The starting design is a helical minibinder of 94 residues, set against a phosphomevalonate dehydratase small subunit-like domain-containing protein, of which the sequence here may be a single domain.

Target: MKMKGRIVNGGNASGQAVVLDVPFSFIGDFDPNSGKITIPNHSMFGQSIAGRILVCPTGKGGTIAPFIAYEAMKKGNAPAAILCREADPILCESALAIDIPMLDSFDEDLYGMIENGQSVSIENDDVSVNE

Starting design: SRKEIIEEALKNAVEGFKEIQEPDFPKVDPVEEIEDELDDIDDEGKELIEEIKNIVESKYGEPSSLGVPVLAIAAKALRNGLVDIVRKAIEELN

Structure prediction before any mutation:
Amino acid sequence: MKMKGRIVNGGNASGQAVVLDVPFSFIGDFDPNSGKITIPNHSMFGQSIAGRILVCPTGKGGTIAPFIAYEAMKKGNAPAAILCREADPILCESALAIDIPMLDSFDEDLYGMIENGQSVSIENDDVSVNE
Amino acid sequence: SRKEIIEEALKNAVEGFKEIQEPDFPKVDPVEEIEDELDDIDDEGKELIEEIKNIVESKYGEPSSLGVPVLAIAAKALRNGLVDIVRKAIEELN
């Protein structure tokens, strides 16, 4: 299954999807020391995104988030890419700062195409979902 | 557009750097942290990177990892030929 998104930051990546149904921030929703989601009472609490494809509706949060993303990258705990329905400026900044692929505004329903744990491949603006 | 995304990200990185009041981040040379991203940047671009480094150091009196997002995004802008937005970012940092 394939879809196209708008390139926020270009590149290639592949990995298993971690799918969030709430906005994401590297500050407050994530622990850079473990790579794990820290959103309280969320089904993905404790799930590592390190080296995986983060899927979220949008980003959120304040200006510290890109510094936390950088710390995670240095520790090997950053996601391999970010796919979102509609990017926010801070998540865009984080992706650019750590230089991981990021796409938004897909031509298909992102959440209808990708489920948790599916293999996802990103090549520039092309996203492929494989089993 | 790619220019608009990078320009907005660089503006946000500058704003974030200016707003940060926390001294707890590692004291490292932020240019050394992004050295691999500088390989394709010409001498004029590297001078702009050094100018940003000097401004970052002047805020804390020493090198700080707090400059890394600004420098990483500035390096990406320079690799894409977007010199003017980097010069604007330097003006905003001053």
């Amino acid at each position: 299954m394939k879809m196209k998104g708008r390139i926020v930051n270009g590149g290639n990546a592949s990995g298993q999807a971690v799918v969030l149904d709430v906005p994401f921030s590297f500050i407050g929703d994530f622990d850079p020391n473990s790579g794990k989601i820290t959103i309280p009472n969320h089904s993905m609490f404790g799930q590592s995104i390190a080296g995986r494809i983060l899927v979220c509706p949008t980003g959120k949060g304040g200006t510290i988030a890109p510094f936390i993303a950088y710390e995670a990258m240095k520790k090997g705990n950053a996601p391999a890419a970010i796919l979102c329905r509609e990017a926010d400026p801070i998540l865009c900044e984080s992706a650019l700062a750590i230089d991981i692929p990021m796409l938004d505004s897909f031509d298909e329903d992102l959440y209808g195409m990708i489920e948790n744990g599916q293999s996802v491949s990103i090549e520039n603006d092309d996203v492929s979902v494989n089993e | 557009s790619r220019k608009e995304i990078i320009e907005e990200a660089l503006k946000n990185a500058v704003e974030g750097f200016k707003e940060i009041q926390e001294p707890d981040f590692p004291k490292v040379d932020p240019v050394e942290e992004i050295e691999d991203e500088l390989d394709d940047i010409d001498d004029e671009g590297k001078e702009l990177i050094e100018e940003i480094k000097n401004i970052v150091e002047s805020k804390y009196g020493e090198p700080s990892s707090l400059g890394v997002p600004v420098l990483a995004i500035a390096a990406k802008a320079l690799r894409n030929g977007l010199v003017d937005i980097v010069r604007k970012a330097i003006e905003e940092l001053n």

Every structure and binding outcome here comes from prediction, and none from measurement. The binder's first helix runs past the target's Val8, Pro89, Glu93, Thr63, Ile64 and Phe67. Its fourth helix meets the target's Phe67, Tyr70, Leu96 and Ala97, while Glu33 on its second helix reaches the target's Tyr70 and Lys74. This design is the current lead until a variant surpasses it.

The first variant changes glycine 16 to leucine and lysine 76 to valine, and is predicted to impair binding severely. Lys76 hydrogen-bonds to the target's Asn9, lies against its Leu96 and forms a salt bridge with its Asp99. Valine has neither the charge nor the reach for this, and leucine may crowd the target's Thr63, which Gly16 grazes. No reliable pose emerges, so the causes cannot be separated.

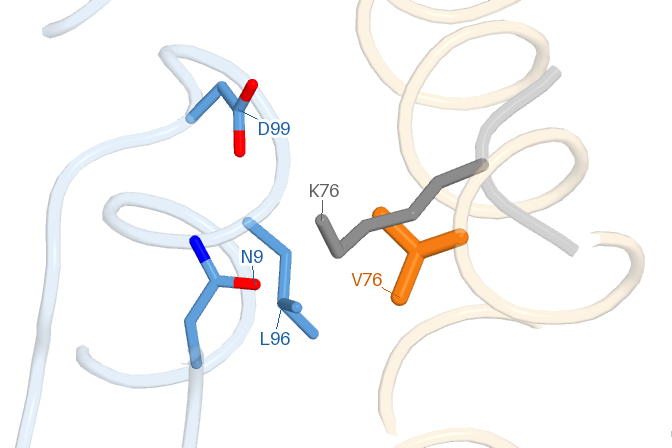
Lysine 76 to valine beside the target's Asn9, Leu96 and Asp99, with the old side chain gray, the new one orange and target residues blue. These views use one predicted model apiece and draw its polar contacts as dashes; the discussion ignores those that don't recur across predictions.

Glutamate 8 to aspartate with glutamate 33 to alanine gives a much worse predicted binder, again without a dependable pose. Alanine cannot make Glu33's hydrogen bond to the target's Tyr70 or its salt bridge with Lys74. The shorter aspartate may also fall short of the target's Pro89, where Glu8 rests.

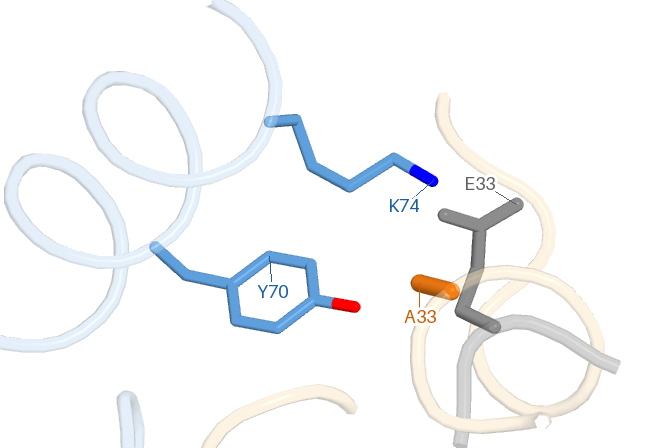
Glutamate 33 to alanine beside the target's Tyr70 and Lys74.

Modeled next are leucine 66 to alanine and valine 68 to alanine, which appear to enhance binding. Ala68 still sits against the target's Tyr70, but Ala66 only brushes the Phe67 that leucine lay against, and the binder's Pro69 loses the target's Pro66. Lost contacts do not explain a gain, though smaller side chains may let the fourth helix settle more easily. Both alanines pass into the current lead.

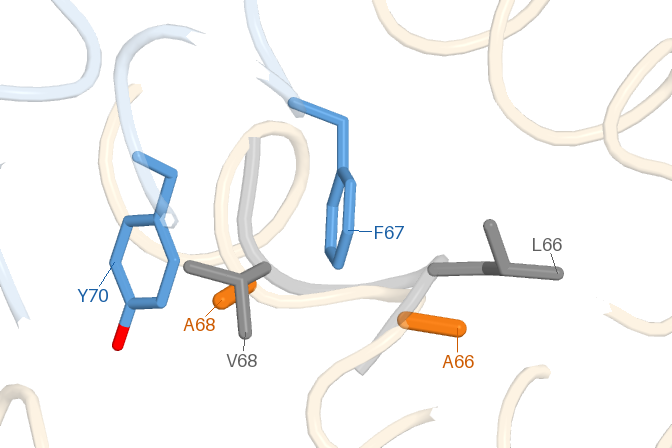
Valine 68 to alanine and leucine 66 to alanine near the target's Phe67 and Tyr70.

For glutamate 8 to aspartate, glycine 16 to alanine and alanine 68 to leucine, the prediction is a large setback. The complex cannot be placed with confidence. Added bulk could obstruct the target's Thr63 and Ile64 at position 16, or its Tyr70 at position 68, while aspartate again shortens the reach toward its Pro89.

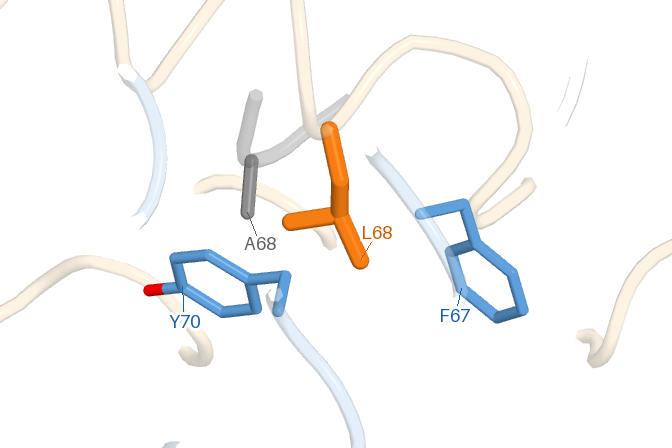
Alanine 68 to leucine near the target's Phe67 and Tyr70.

With glutamate 8 to tyrosine and alanine 66 to isoleucine, predicted binding deteriorates sharply. Tyr8 rests on the target's Pro89 as glutamate did, and Ile66 skims its Phe67 as alanine did. The larger side chains find no new partners, and the contacts leave the decline unexplained.

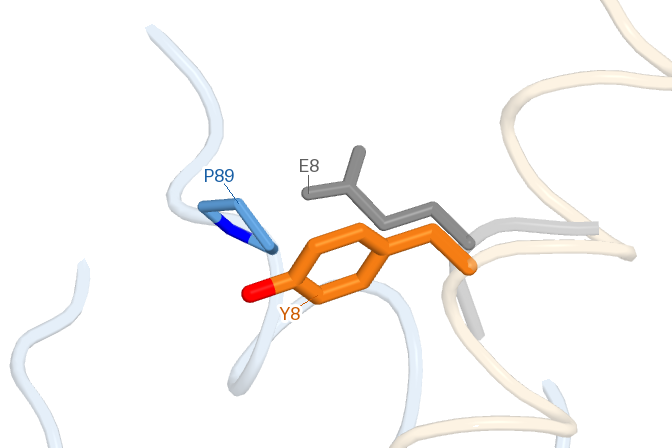
Glutamate 8 to tyrosine beside the target's Pro89.

Asparagine 12 to aspartate, glutamate 19 to asparagine, proline 69 to aspartate and alanine 72 to arginine amount to a major predicted regression, with no trustworthy pose. In the current lead, Asn12 meets the target's Ile90, Pro69 its Phe67 and Tyr70, and Ala72 its Ala97. Putting charges against these largely nonpolar surfaces is probably costly, and Glu19's hydrogen bond to the target's Thr63 is also at risk.

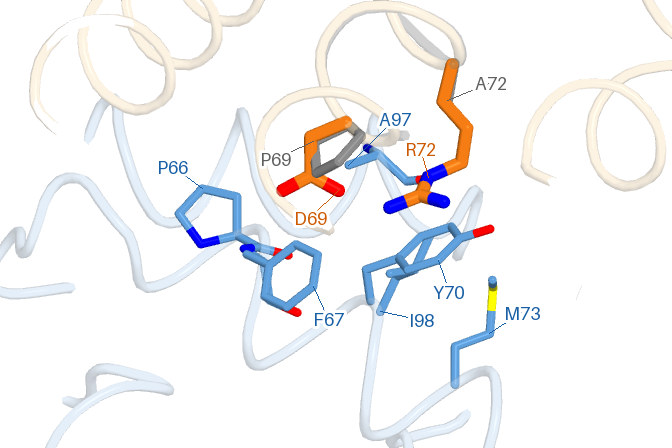
Proline 69 to aspartate and alanine 72 to arginine, laid onto the earlier design's pose near the target's Pro66, Phe67, Tyr70 and Ala97.

Introduced into the current lead, isoleucine 5 to valine, alanine 9 to serine, asparagine 12 to tyrosine and alanine 68 to arginine greatly weaken predicted binding. Ser9 and Arg68 keep their contacts with the target's Glu93 and Tyr70, and Tyr12 adds its Pro89 to Ile90. However, Val5 only grazes the target's Val8, Cys92 and Leu96, where isoleucine sat firmly on Val8. That looser fit may contribute.

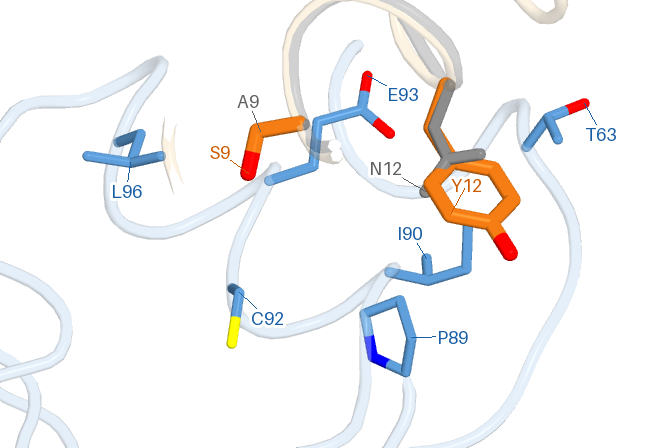
Asparagine 12 to tyrosine and alanine 9 to serine near the target's Pro89, Ile90 and Glu93.

Alanine 13 to serine with alanine 66 to serine yields a far poorer binder in the model, and no settled pose. Ala13 lies against the target's Glu93, with a backbone hydrogen bond between them, while Ala66 is at the edge of its Phe67. Each mutation adds only a hydroxyl, but burying one without a partner can be expensive, and serine also favors a helix less than alanine at position 13.

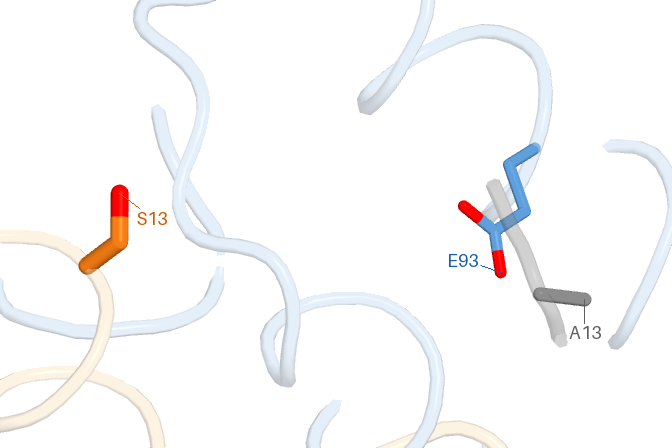
Alanine 13 to serine, laid onto the earlier design's pose beside the target's Glu93.

The next variant carries isoleucine 5 to methionine, alanine 9 to asparagine, glutamate 33 to glutamine and alanine 68 to phenylalanine, and is expected to bind far less well. It has no credible pose. Glutamine gives up the salt bridge with the target's Lys74, and methionine changes the shape presented to its Val8. Asparagine and phenylalanine may be too large where alanines meet its Glu93 and Tyr70.

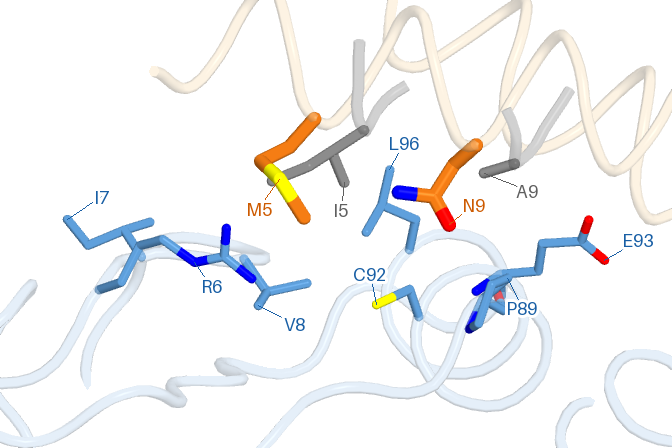
Isoleucine 5 to methionine and alanine 9 to asparagine near the target's Val8, Glu93 and Leu96.

For arginine 2 to glutamine, proline 23 to phenylalanine, glycine 67 to proline and leucine 82 to glycine, the prediction is an improvement. Arg2 had no lasting contact, whereas Gln2 hydrogen-bonds to the backbone of the target's Val8, a natural partner for an amide. The other new residues make no persistent contact here. Elsewhere, the binder's Ile6 gains the target's Leu96, and its Val70 gains the target's Phe67 as its Phe25 loses it. No single mutation can take the credit, and all four join the current lead.

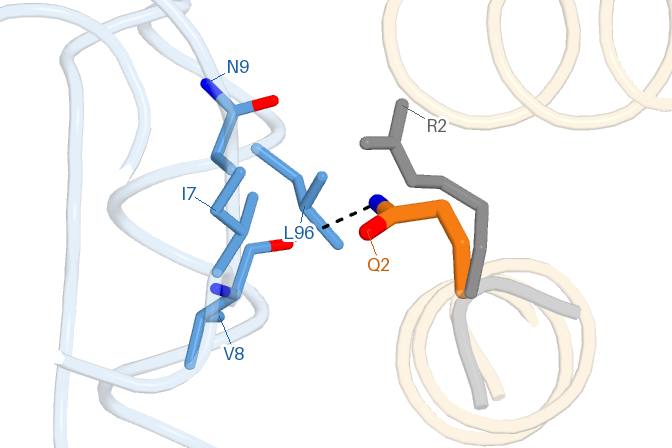
Arginine 2 to glutamine near the target's Ile7, Val8, Asn9 and Leu96.

Under isoleucine 5 to valine, alanine 9 to arginine, alanine 68 to glycine and isoleucine 73 to leucine, predicted binding falls steeply and the pose becomes uncertain. Arginine could in principle pair with the target's Glu93, but may not fit where alanine does. The other mutations trim or reshape nonpolar contacts with the target: Ile5 on its Val8, Ala68 on its Tyr70, and Ile73 on its Leu96 and Ala97.

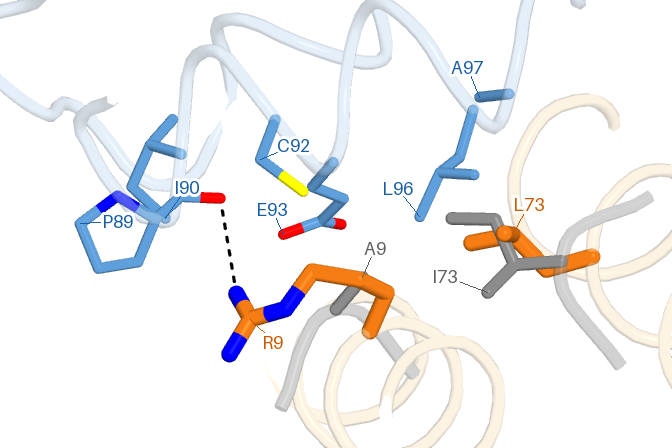
Alanine 9 to arginine and isoleucine 73 to leucine near the target's Glu93, Leu96 and Ala97.

Lysine 3 to aspartate, glutamate 19 to leucine and aspartate 36 to glutamate mark a predicted regression, though not a drastic one. Leu19 still touches the target's Thr63 but cannot hydrogen-bond to it, and the binder's Val70 loses the target's Phe67. Positions 3 and 36 make no regular contact either way, so the missing hydrogen bond is a plausible cause.

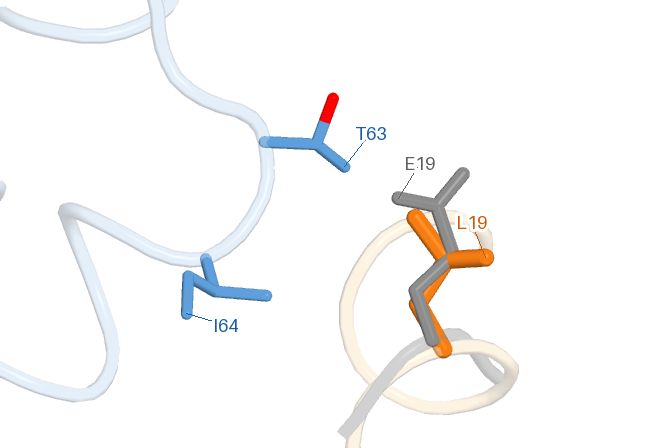
Glutamate 19 to leucine beside the target's Thr63 and Ile64.

Placed in the current lead, alanine 13 to lysine, phenylalanine 17 to asparagine and glutamate 33 to isoleucine badly impair predicted binding and leave no convincing pose. Asparagine removes the ring that meets the target's Phe67, and isoleucine cannot hydrogen-bond to its Tyr70. Lysine complements the charge of the target's Glu93, but is probably too long for Ala13's place.

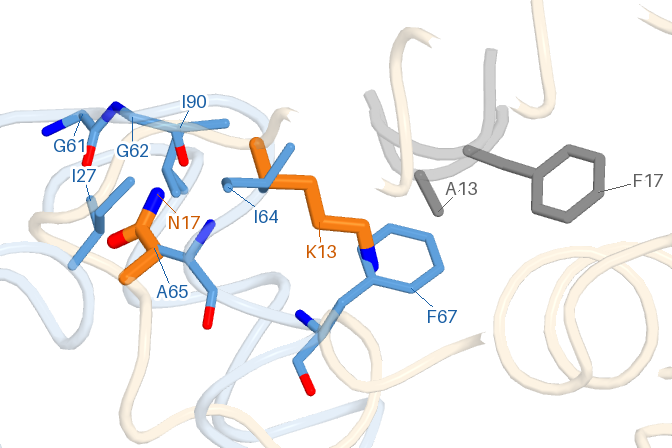
Alanine 13 to lysine and phenylalanine 17 to asparagine, laid onto the earlier design's pose near the target's Ile64, Phe67 and Ile90.

Glutamine 2 to arginine, alanine 9 to arginine, alanine 13 to glutamate and glycine 16 to threonine make a much weaker predicted binder, whose pose is unresolved. Position 2 reverts to a residue that made no bond to the target's Val8. The rest enlarge small residues facing the target's Glu93, Thr63, Ile64 and Phe67, and Glu13 would put like charge beside Glu93.

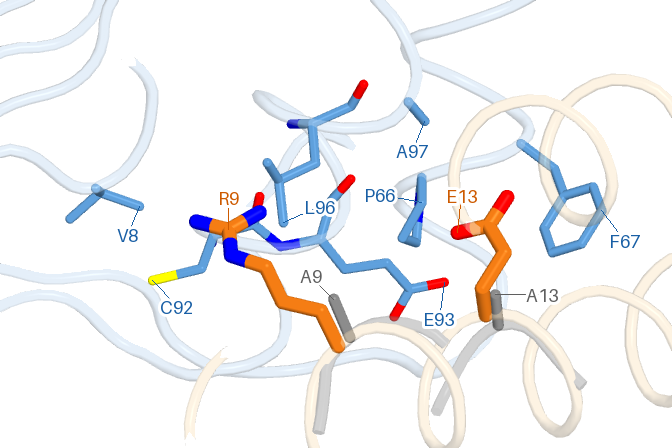
Alanine 13 to glutamate and alanine 9 to arginine near the target's Phe67, Glu93 and Leu96.

Here the model takes lysine 3 to arginine, glutamate 19 to aspartate and isoleucine 55 to threonine, and binding appears to strengthen. Asp19 keeps the hydrogen bond to the target's Thr63 while giving up glutamate's packing against it. This suggests that the bond matters more than the packing, as the Leu19 variant also implies. Positions 3 and 55 have no stable target contact, and the source of the gain is unclear. All three mutations enter the current lead.

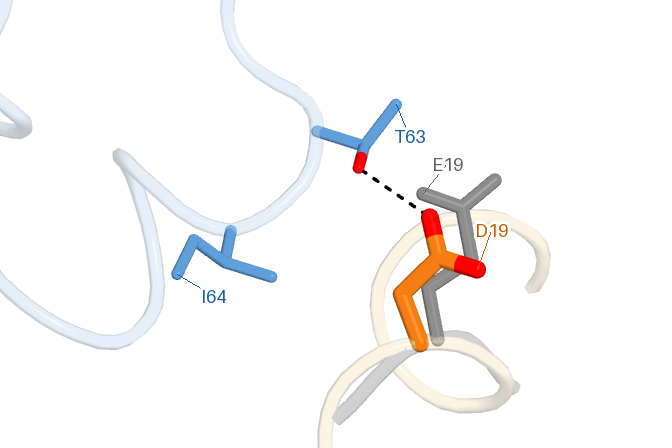
Glutamate 19 to aspartate beside the target's Thr63 and Ile64.

For glutamine 2 to lysine, asparagine 12 to lysine and alanine 13 to leucine, the computed result is a heavy setback. Lys2 loses the bond to the target's Val8, and position 12 shifts from its Ile90 to its Glu93. Leu13 reaches the target's Pro66 and Phe67 but loses the backbone hydrogen bond to Glu93. The binder's Ile6 and Glu8 also leave the target's Leu96 and Pro89, suggesting that the first helix is displaced.

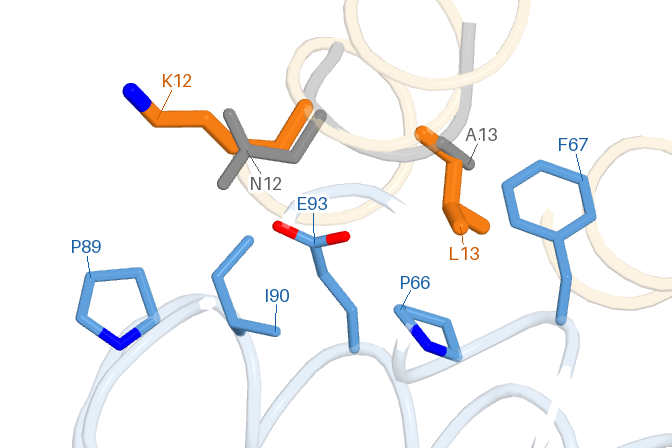
Alanine 13 to leucine and asparagine 12 to lysine near the target's Pro66, Phe67, Ile90 and Glu93.

With asparagine 12 to valine, alanine 13 to histidine and glutamate 37 to lysine, predicted binding drops far below the current lead. Locally the changes look reasonable: Val12 stays on the target's Ile90, His13 hydrogen-bonds to its Glu93 in place of the backbone bond, and Lys37 removes a like charge near its Asp99. The binder's Phe25, Glu33 and Pro69 even gain contacts. Yet Glu8, Asp19 and Val70 lose the target's Pro89, Thr63 and Phe67 respectively, perhaps because histidine forces the binder to shift.

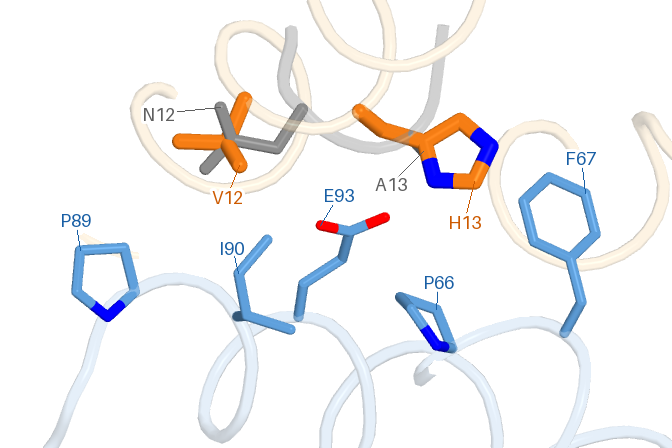
Asparagine 12 to valine and alanine 13 to histidine near the target's Phe67, Pro89, Ile90 and Glu93.

Alanine 13 to phenylalanine with proline 69 to lysine is a severe predicted regression, lacking any firm pose. A large ring probably overfills the space beside the target's Glu93, while a flexible, charged chain replaces the compact proline against its Phe67 and Tyr70.

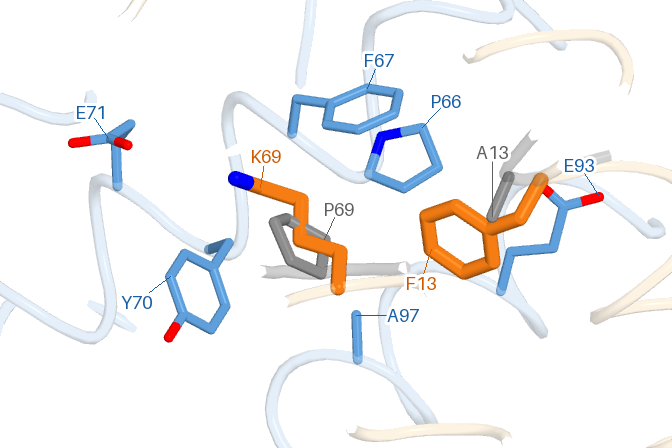
Proline 69 to lysine and alanine 13 to phenylalanine near the target's Phe67, Tyr70 and Glu93.

The best design overall is the variant that introduced Arg3, Asp19 and Thr55, which also retains Gln2, Phe23, Ala66, Pro67, Ala68 and Gly82. It is predicted to bind far better than the start, with a confidently modeled interface in which its Phe23 now rests on the target's Ile64.

Final design: SQREIIEEALKNAVEGFKDIQEFDFPKVDPVEEIEDELDDIDDEGKELIEEIKNTVESKYGEPSSAPAPVLAIAAKALRNGGVDIVRKAIEELN

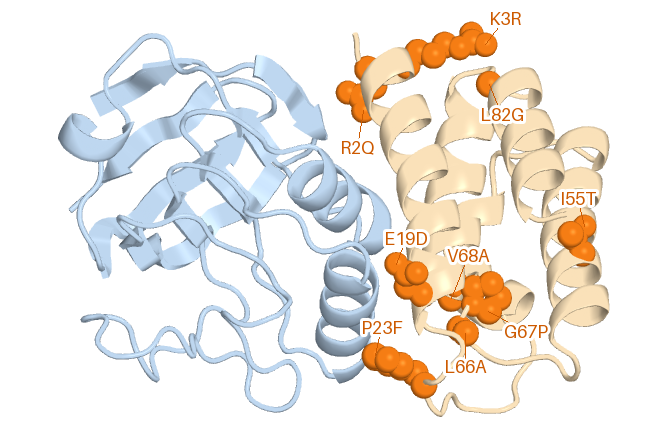
The whole final complex, with the target pale blue, the binder pale orange and side chains that differ from the start as orange spheres.

For this target, the predictions favor small residues where the binder's first helix comes closest: Ala9 and Ala13 against the target's Glu93, and Gly16 near its Thr63 and Ile64. Every variant replacing one of these fares far worse, although always alongside other mutations. They also favor nonpolar cover, with Ile5, Ile6 and Ile73 over the target's Val8, Leu96 and Ala97, and Phe17, Ile20, Phe23, Ala68, Pro69 and Val70 around its Ile64, Phe67 and Tyr70. Alanine suffices at binder position 66.

The favored polar anchors are Gln2 to the backbone of the target's Val8, Asp19 to its Thr63, and Lys76 to its Asn9 and Asp99. The binder's Glu8 and Asn12, on the target's Pro89 and Ile90, are best kept, as is Glu33, though it makes no steady contact in the final model. The predictions argue against charges on the nonpolar patches, against trading polar anchors for hydrocarbon, and above all against enlarging the small residues facing Glu93, even with a complementary charge.